Researcher: A proline marks the turn between two strands at this site on probable prefoldin subunit 6, from Protostomia, with helices alongside. The design is a 65-residue minibinder.

Target: MKQSNSDRRRGSLPPPSEKYHKALTQRQQLDGQLNENTAVKQELDLLKSGGEVYKLIGPVLVKQDLEEAKQNVTKRMDYIRSELKRTDDLLSGLDKKQDAHRESISKLQQQYQQAQVKASMKT

Starting binder: GPLPRVRQLSPIGMDELHREAESRDPEVGRRARQRLLERAREAARRAGLDVAKIIINLVPLSELQ

Modeller: Every structure here comes from a model, and the effects on binding are computed from those structures, not measured.

Researcher: Binder Arg33, in the second helix, forms a salt bridge with target Glu36. Does Arg33→Tyr gain or lose affinity?

Modeller: It loses a great deal of predicted affinity, so the starting design remains the current lead. No reliable bound arrangement emerges. The bulky, rigid ring may be hard to accommodate against the target helix.

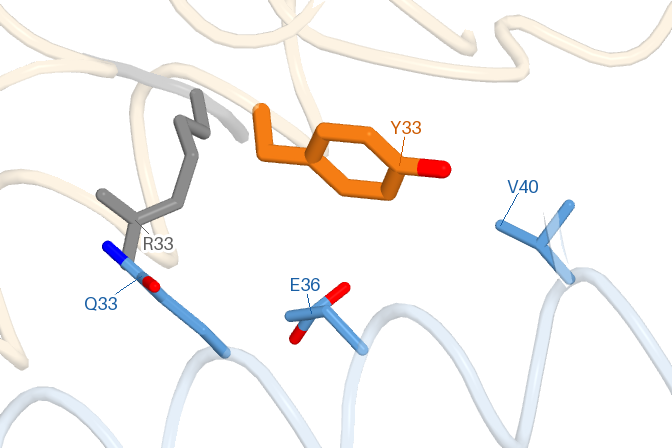
Arg33→Tyr near target Gln33, Glu36 and Val40, with the old side chain gray, the new one orange and target residues blue. Each close-up shows one of several predicted models, with close polar atoms joined by dashes; a bond that most other predictions lack is treated as absent in the text.

Researcher: Leu58, in the binder's second strand, touches target Glu36 and Asn37, and its backbone bonds to Gln33. True or false: Leu58→Gln weakens binding.

Modeller: False, predicted binding strengthens, and this candidate becomes the current lead. Glutamine rests against target Gln33 and Glu36 and hydrogen-bonds to the latter. An amide probably suits this polar patch better than a hydrocarbon does.

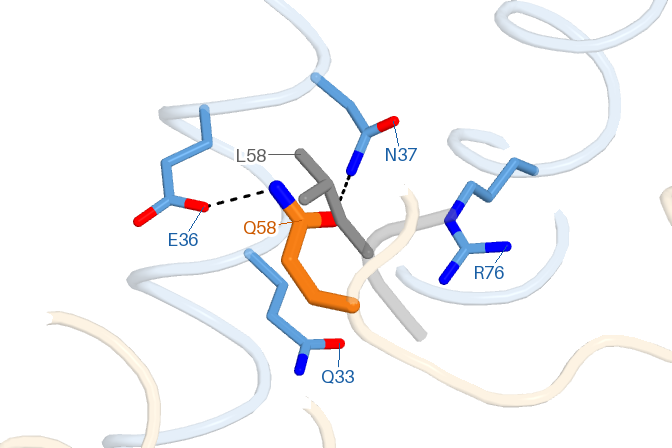
Leu58→Gln with target Gln33, Glu36, Asn37 and Arg76.

Researcher: Arg7, in the binder's first strand, pairs its backbone with target Leu61. Does Arg7→Ile help or hurt?

Modeller: It helps greatly in the predictions and is carried forward. Isoleucine keeps the backbone bond and nestles against target Tyr54 and Leu61. Its branched side chain favors strands and likely covers this hydrophobic surface well.

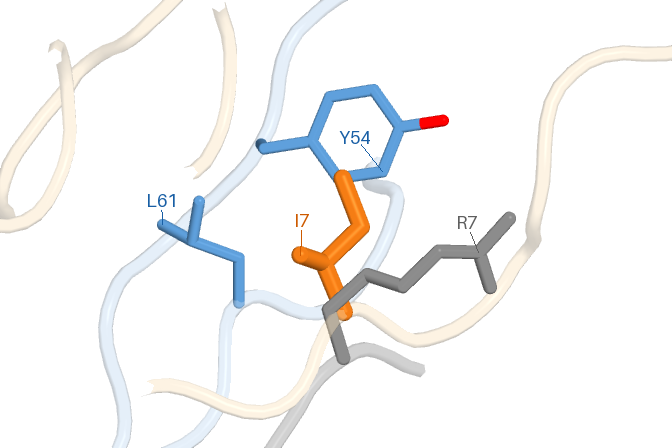
Arg7→Ile with target Tyr54 and Leu61.

Researcher: Binder loop residue Leu49 also touches target Tyr54. Which binds more strongly, Leu49→Tyr or the current lead?

Modeller: The current lead, as modelled. The new tyrosine finds no lasting target contact, perhaps because its ring cannot settle where leucine fits.

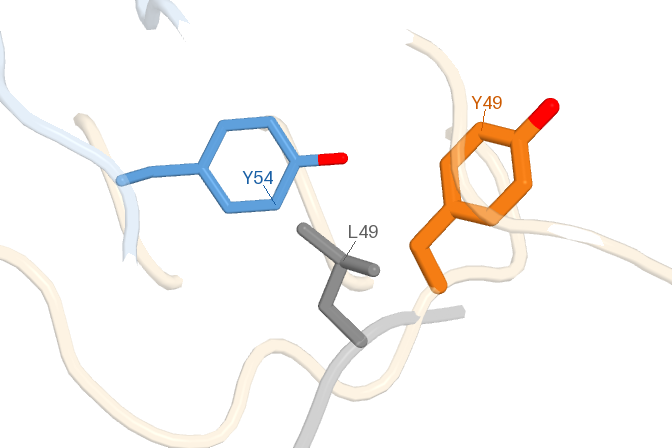
Leu49→Tyr beside target Tyr54.

Researcher: Leu3, in the binder's opening loop, lies against target Glu52. What's the outcome of Leu3→Pro?

Modeller: No meaningful shift is predicted, so leucine stays. Proline touches the same glutamate, suggesting that this contact does not depend on leucine's shape.

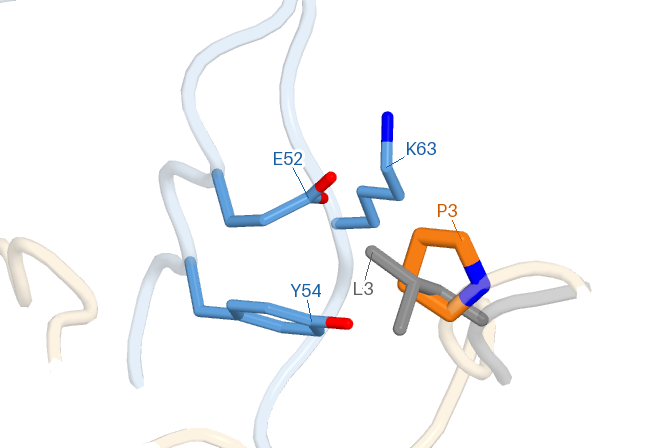
Leu3→Pro with target Glu52, Tyr54 and Lys63.

Researcher: Glu27, in the binder's second helix, has no persistent target contact. Does Glu27→Arg gain or lose affinity?

Modeller: It loses predicted affinity and is dropped. Arginine finds no partner on the target either, while neighboring binder Pro26 leaves target Thr25, Gln28 and Gln29. Reversing the charge may disturb how this helix sits.

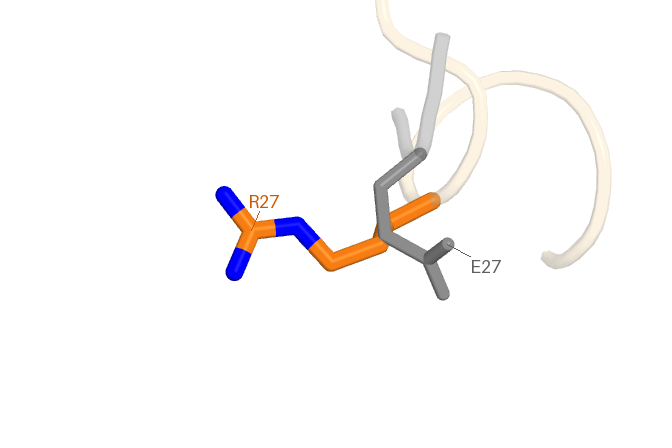
Glu27→Arg, with no target residue close enough to draw.

Researcher: Ile55, in the binder's second strand, contacts target Val40 and Leu44 and pairs its backbone with Tyr54. True or false: Ile55→Leu weakens binding.

Modeller: True, computed binding is weaker, and the current lead stands. Leucine holds none of those contacts steadily. Branching farther from the backbone, it may put bulk where it obstructs strand pairing.

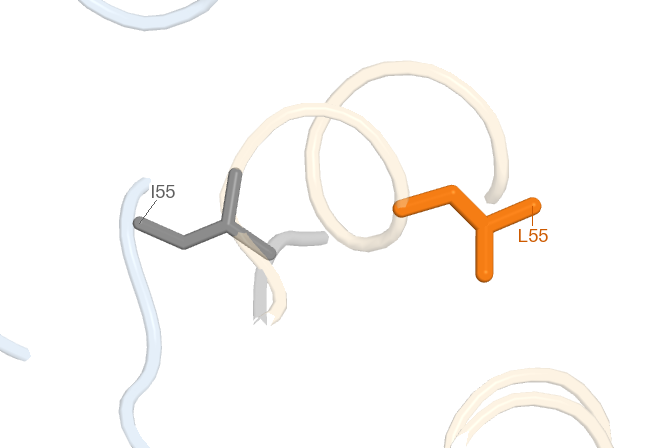
Ile55→Leu, with the old binder laid onto the new pose and no target residue near enough to draw.

Researcher: Binder loop residue Pro60 only grazes target Gln33 and Arg76. Does Pro60→Ser help or hurt?

Modeller: It is predicted to hurt, so proline stays. Serine makes no stable target contact. Proline's ring restricts the backbone, so its value may lie in shaping the loop.

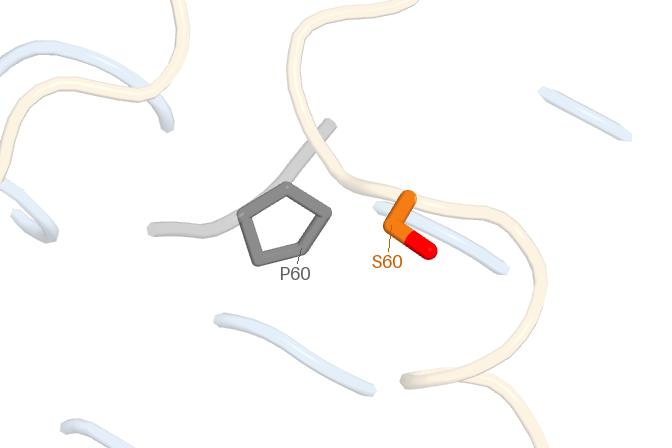
Pro60→Ser, with the old binder laid onto the new pose and no target residue near enough to draw.

Researcher: Back to binder Ile55, with its packing against target Val40 and Leu44 and backbone bond to Tyr54. How does Ile55→Gly rank against the current lead?

Modeller: The candidate appears stronger in the model and takes over as current lead. Glycine makes backbone hydrogen bonds with target Glu52 and Tyr54, and binder Asn57 gains bonds to target Leu56 and Gln64. Removing the side chain plausibly lets the strands pair more fully, outweighing the lost packing.

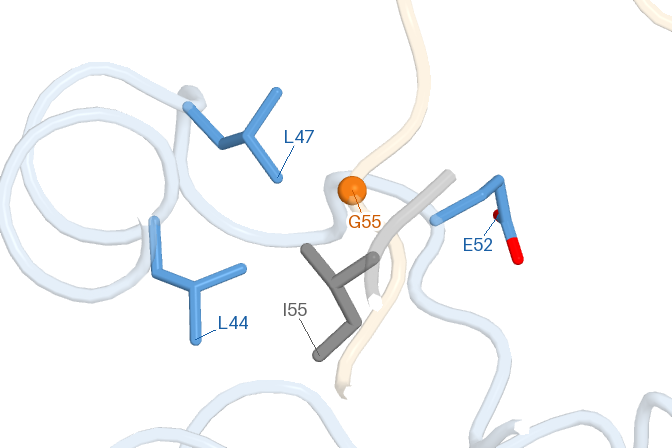
Ile55→Gly near target Leu44, Leu47 and Glu52, with the old binder laid onto the new pose.

Researcher: Binder loop residue Lys53 now just brushes target Leu47 and Glu52. What's the outcome of Lys53→Trp?

Modeller: A large reduction in predicted binding, so lysine stays. Tryptophan touches target Val40, Glu43, Leu44 and Val53 and adds hydrogen bonds, but the binder shifts, separating its Leu9 from target Leu56 and its Ser23 from target Gln29. The local gains may come at the expense of the overall fit.

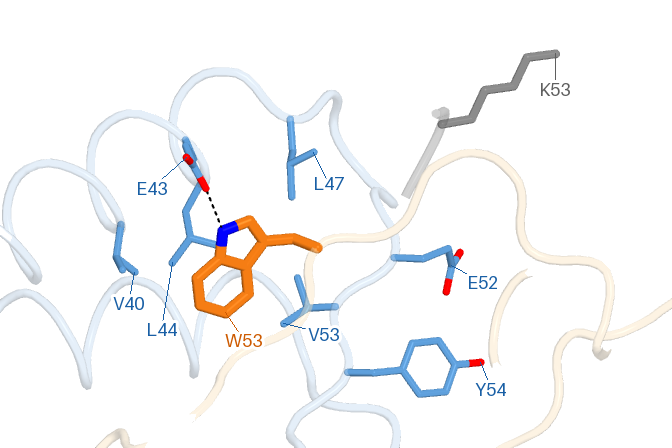
Lys53→Trp near target Val40, Glu43, Leu44 and Val53, with the old binder laid onto the new pose.

Researcher: Arg5, in the binder's opening loop, shares a backbone hydrogen bond with target Lys63. Does Arg5→Tyr gain or lose affinity?

Modeller: Predicted affinity falls sharply, and the mutation is set aside. The model cannot place this candidate with confidence. Tyrosine could make the same backbone bond in principle, so that contact doesn't explain the loss.

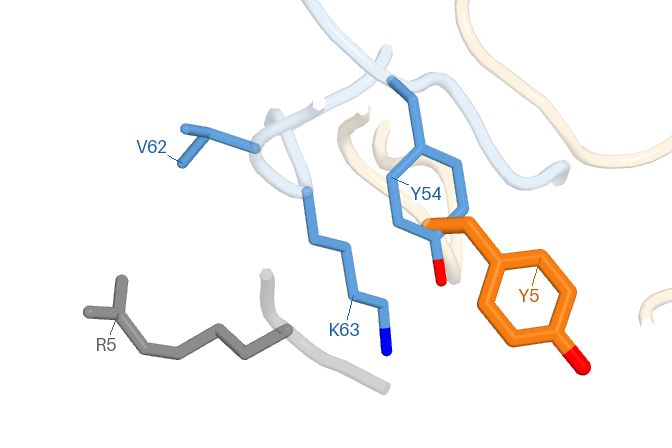
Arg5→Tyr laid onto the earlier design's pose, near target Tyr54, Val62 and Lys63.

Researcher: Binder Arg33 still has its salt bridge to target Glu36. True or false: Arg33→His weakens binding.

Modeller: False, predicted binding barely moves, and arginine is retained. Histidine leans against target Glu36 without the salt bridge. That suggests tyrosine's problem here is size or shape more than missing charge.

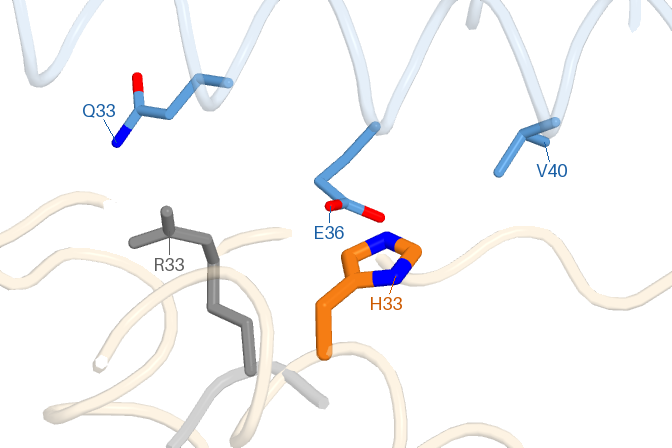
Arg33→His with target Gln33, Glu36 and Val40.

Researcher: Arg30, on the same binder helix, scarcely reaches target Glu36. Does Arg30→Ala help or hurt?

Modeller: Neither, by prediction, so the current lead is unchanged. Alanine has similarly faint contact, implying that the long side chain adds little.

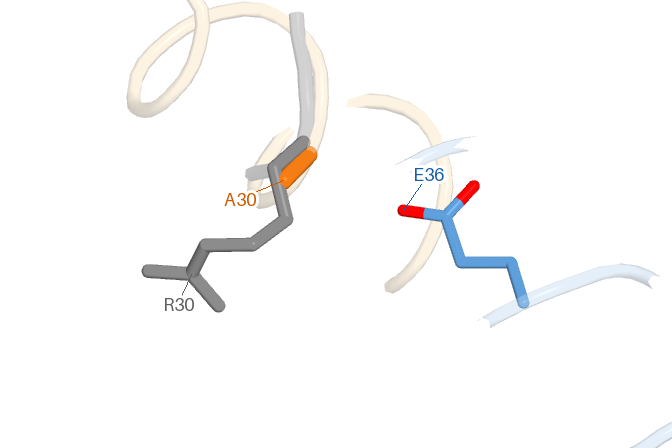
Arg30→Ala near target Glu36.

Researcher: Met14, in the binder's first helix, rests on target Pro59, the proline at the turn. Which binds more strongly, Met14→Leu or the current lead?

Modeller: They look equivalent in the model, and methionine stays. Leucine covers the same proline, so either hydrophobic side chain seems adequate.

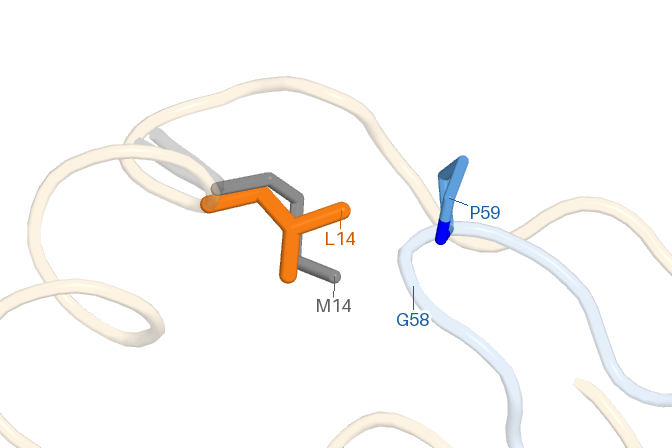
Met14→Leu with target Gly58 and Pro59.

Researcher: Binder Arg19, also in the first helix, has no consistent contact with the target. What's the outcome of Arg19→Ser?

Modeller: A steep reduction in computed binding, so it is not kept. No dependable complex emerges. The interface contacts offer no explanation, though arginine might support the binder's own fold.

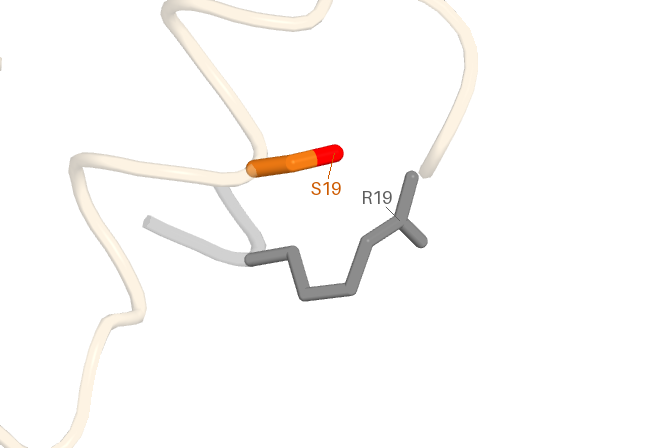
Arg19→Ser laid onto the earlier design's pose, with no target residue close enough to draw.

Researcher: Gln8, in the binder's first strand, lightly touches target Pro59 and Val60. Does Gln8→Arg gain or lose affinity?

Modeller: Neither gain nor loss is expected, and glutamine stays. Arginine skims the same residues, so this side chain probably contributes little.

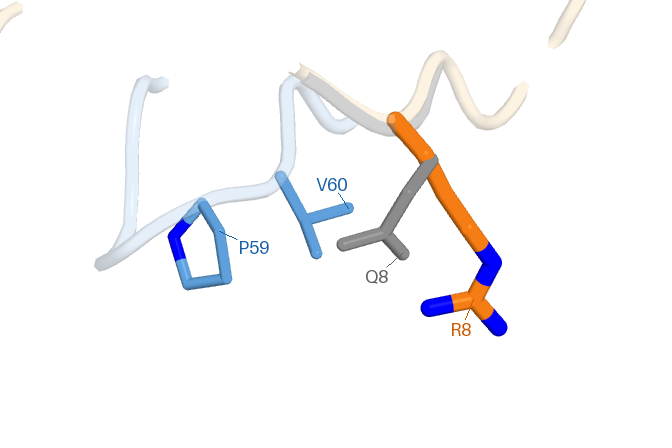
Gln8→Arg with target Pro59 and Val60.

Researcher: Consider binder Arg33 again, paired with target Glu36. True or false: Arg33→Asn weakens binding.

Modeller: False, modelled binding hardly changes, and the current lead holds. Asparagine only just reaches the glutamate, further suggesting that the salt bridge is dispensable.

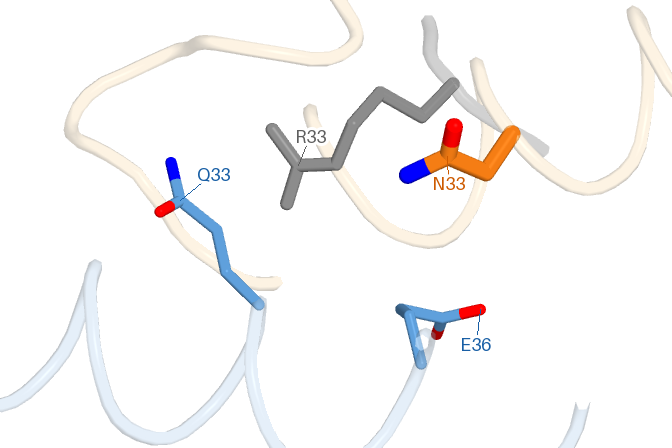
Arg33→Asn with target Gln33 and Glu36.

Researcher: Binder loop residue Leu9 sits among target Leu56, Pro59 and Leu61, with a backbone bond to that proline. Does Leu9→Tyr help or hurt?

Modeller: It hurts predicted binding badly, so leucine stays. Tyrosine instead contacts target Lys55 and Val73, and its backbone bond moves to Leu56. The larger, polar-tipped ring probably cannot fit the original hydrophobic niche.

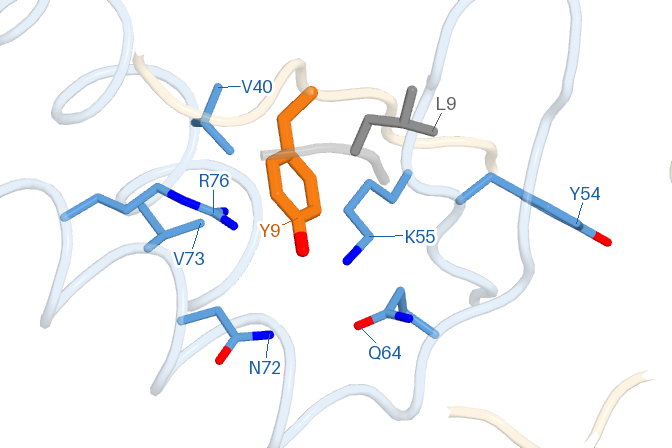
Leu9→Tyr near target Tyr54, Lys55 and Val73, with the old binder laid onto the new pose.

Researcher: Which candidate is best overall?

Modeller: Arg7→Ile/Ile55→Gly/Leu58→Gln. It is predicted to bind far better than the starting design, with a confidently modelled interface.

Its sequence: GPLPRVIQLSPIGMDELHREAESRDPEVGRRARQRLLERAREAARRAGLDVAKIGINQVPLSELQ

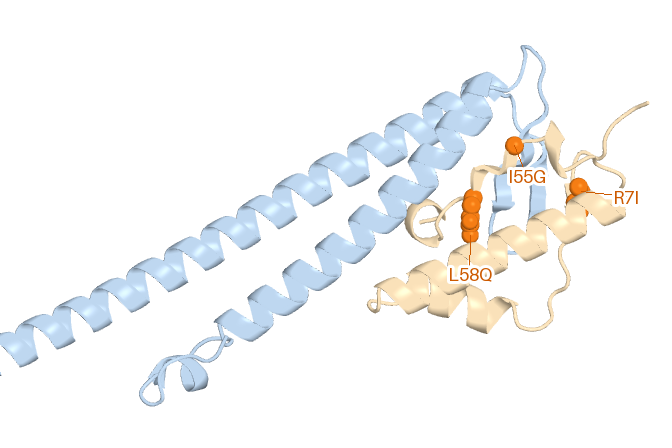
The final complex, with the target pale blue, the binder pale orange and the Arg7→Ile/Ile55→Gly/Leu58→Gln positions as orange spheres.

Researcher: What does this target want from a binder?

Modeller: The predictions favor backbone pairing along both target strands, through binder positions 5, 7 and 9 on one side and 55, 57 and 59 on the other. Glycine does better at 55 than isoleucine or leucine. They also favor aliphatic side chains over target Tyr54, Leu56, Pro59 and Leu61, supplied by binder Ile7, Leu9, Leu49 and methionine or leucine at 14.

Glutamine is preferred to leucine at binder position 58, although its partners vary: in the best candidate it touches target Leu56 and its backbone bonds to Arg76. Binder positions 3, 8 and 30 tolerate the mutations tried, and 33 accepts arginine, histidine or asparagine.

The predictions also favor keeping binder Arg19, Glu27 and Pro60, despite their limited or absent target contact, and avoiding large aromatic rings at binder positions 5, 9, 33, 49 and 53, even where a ring adds contacts.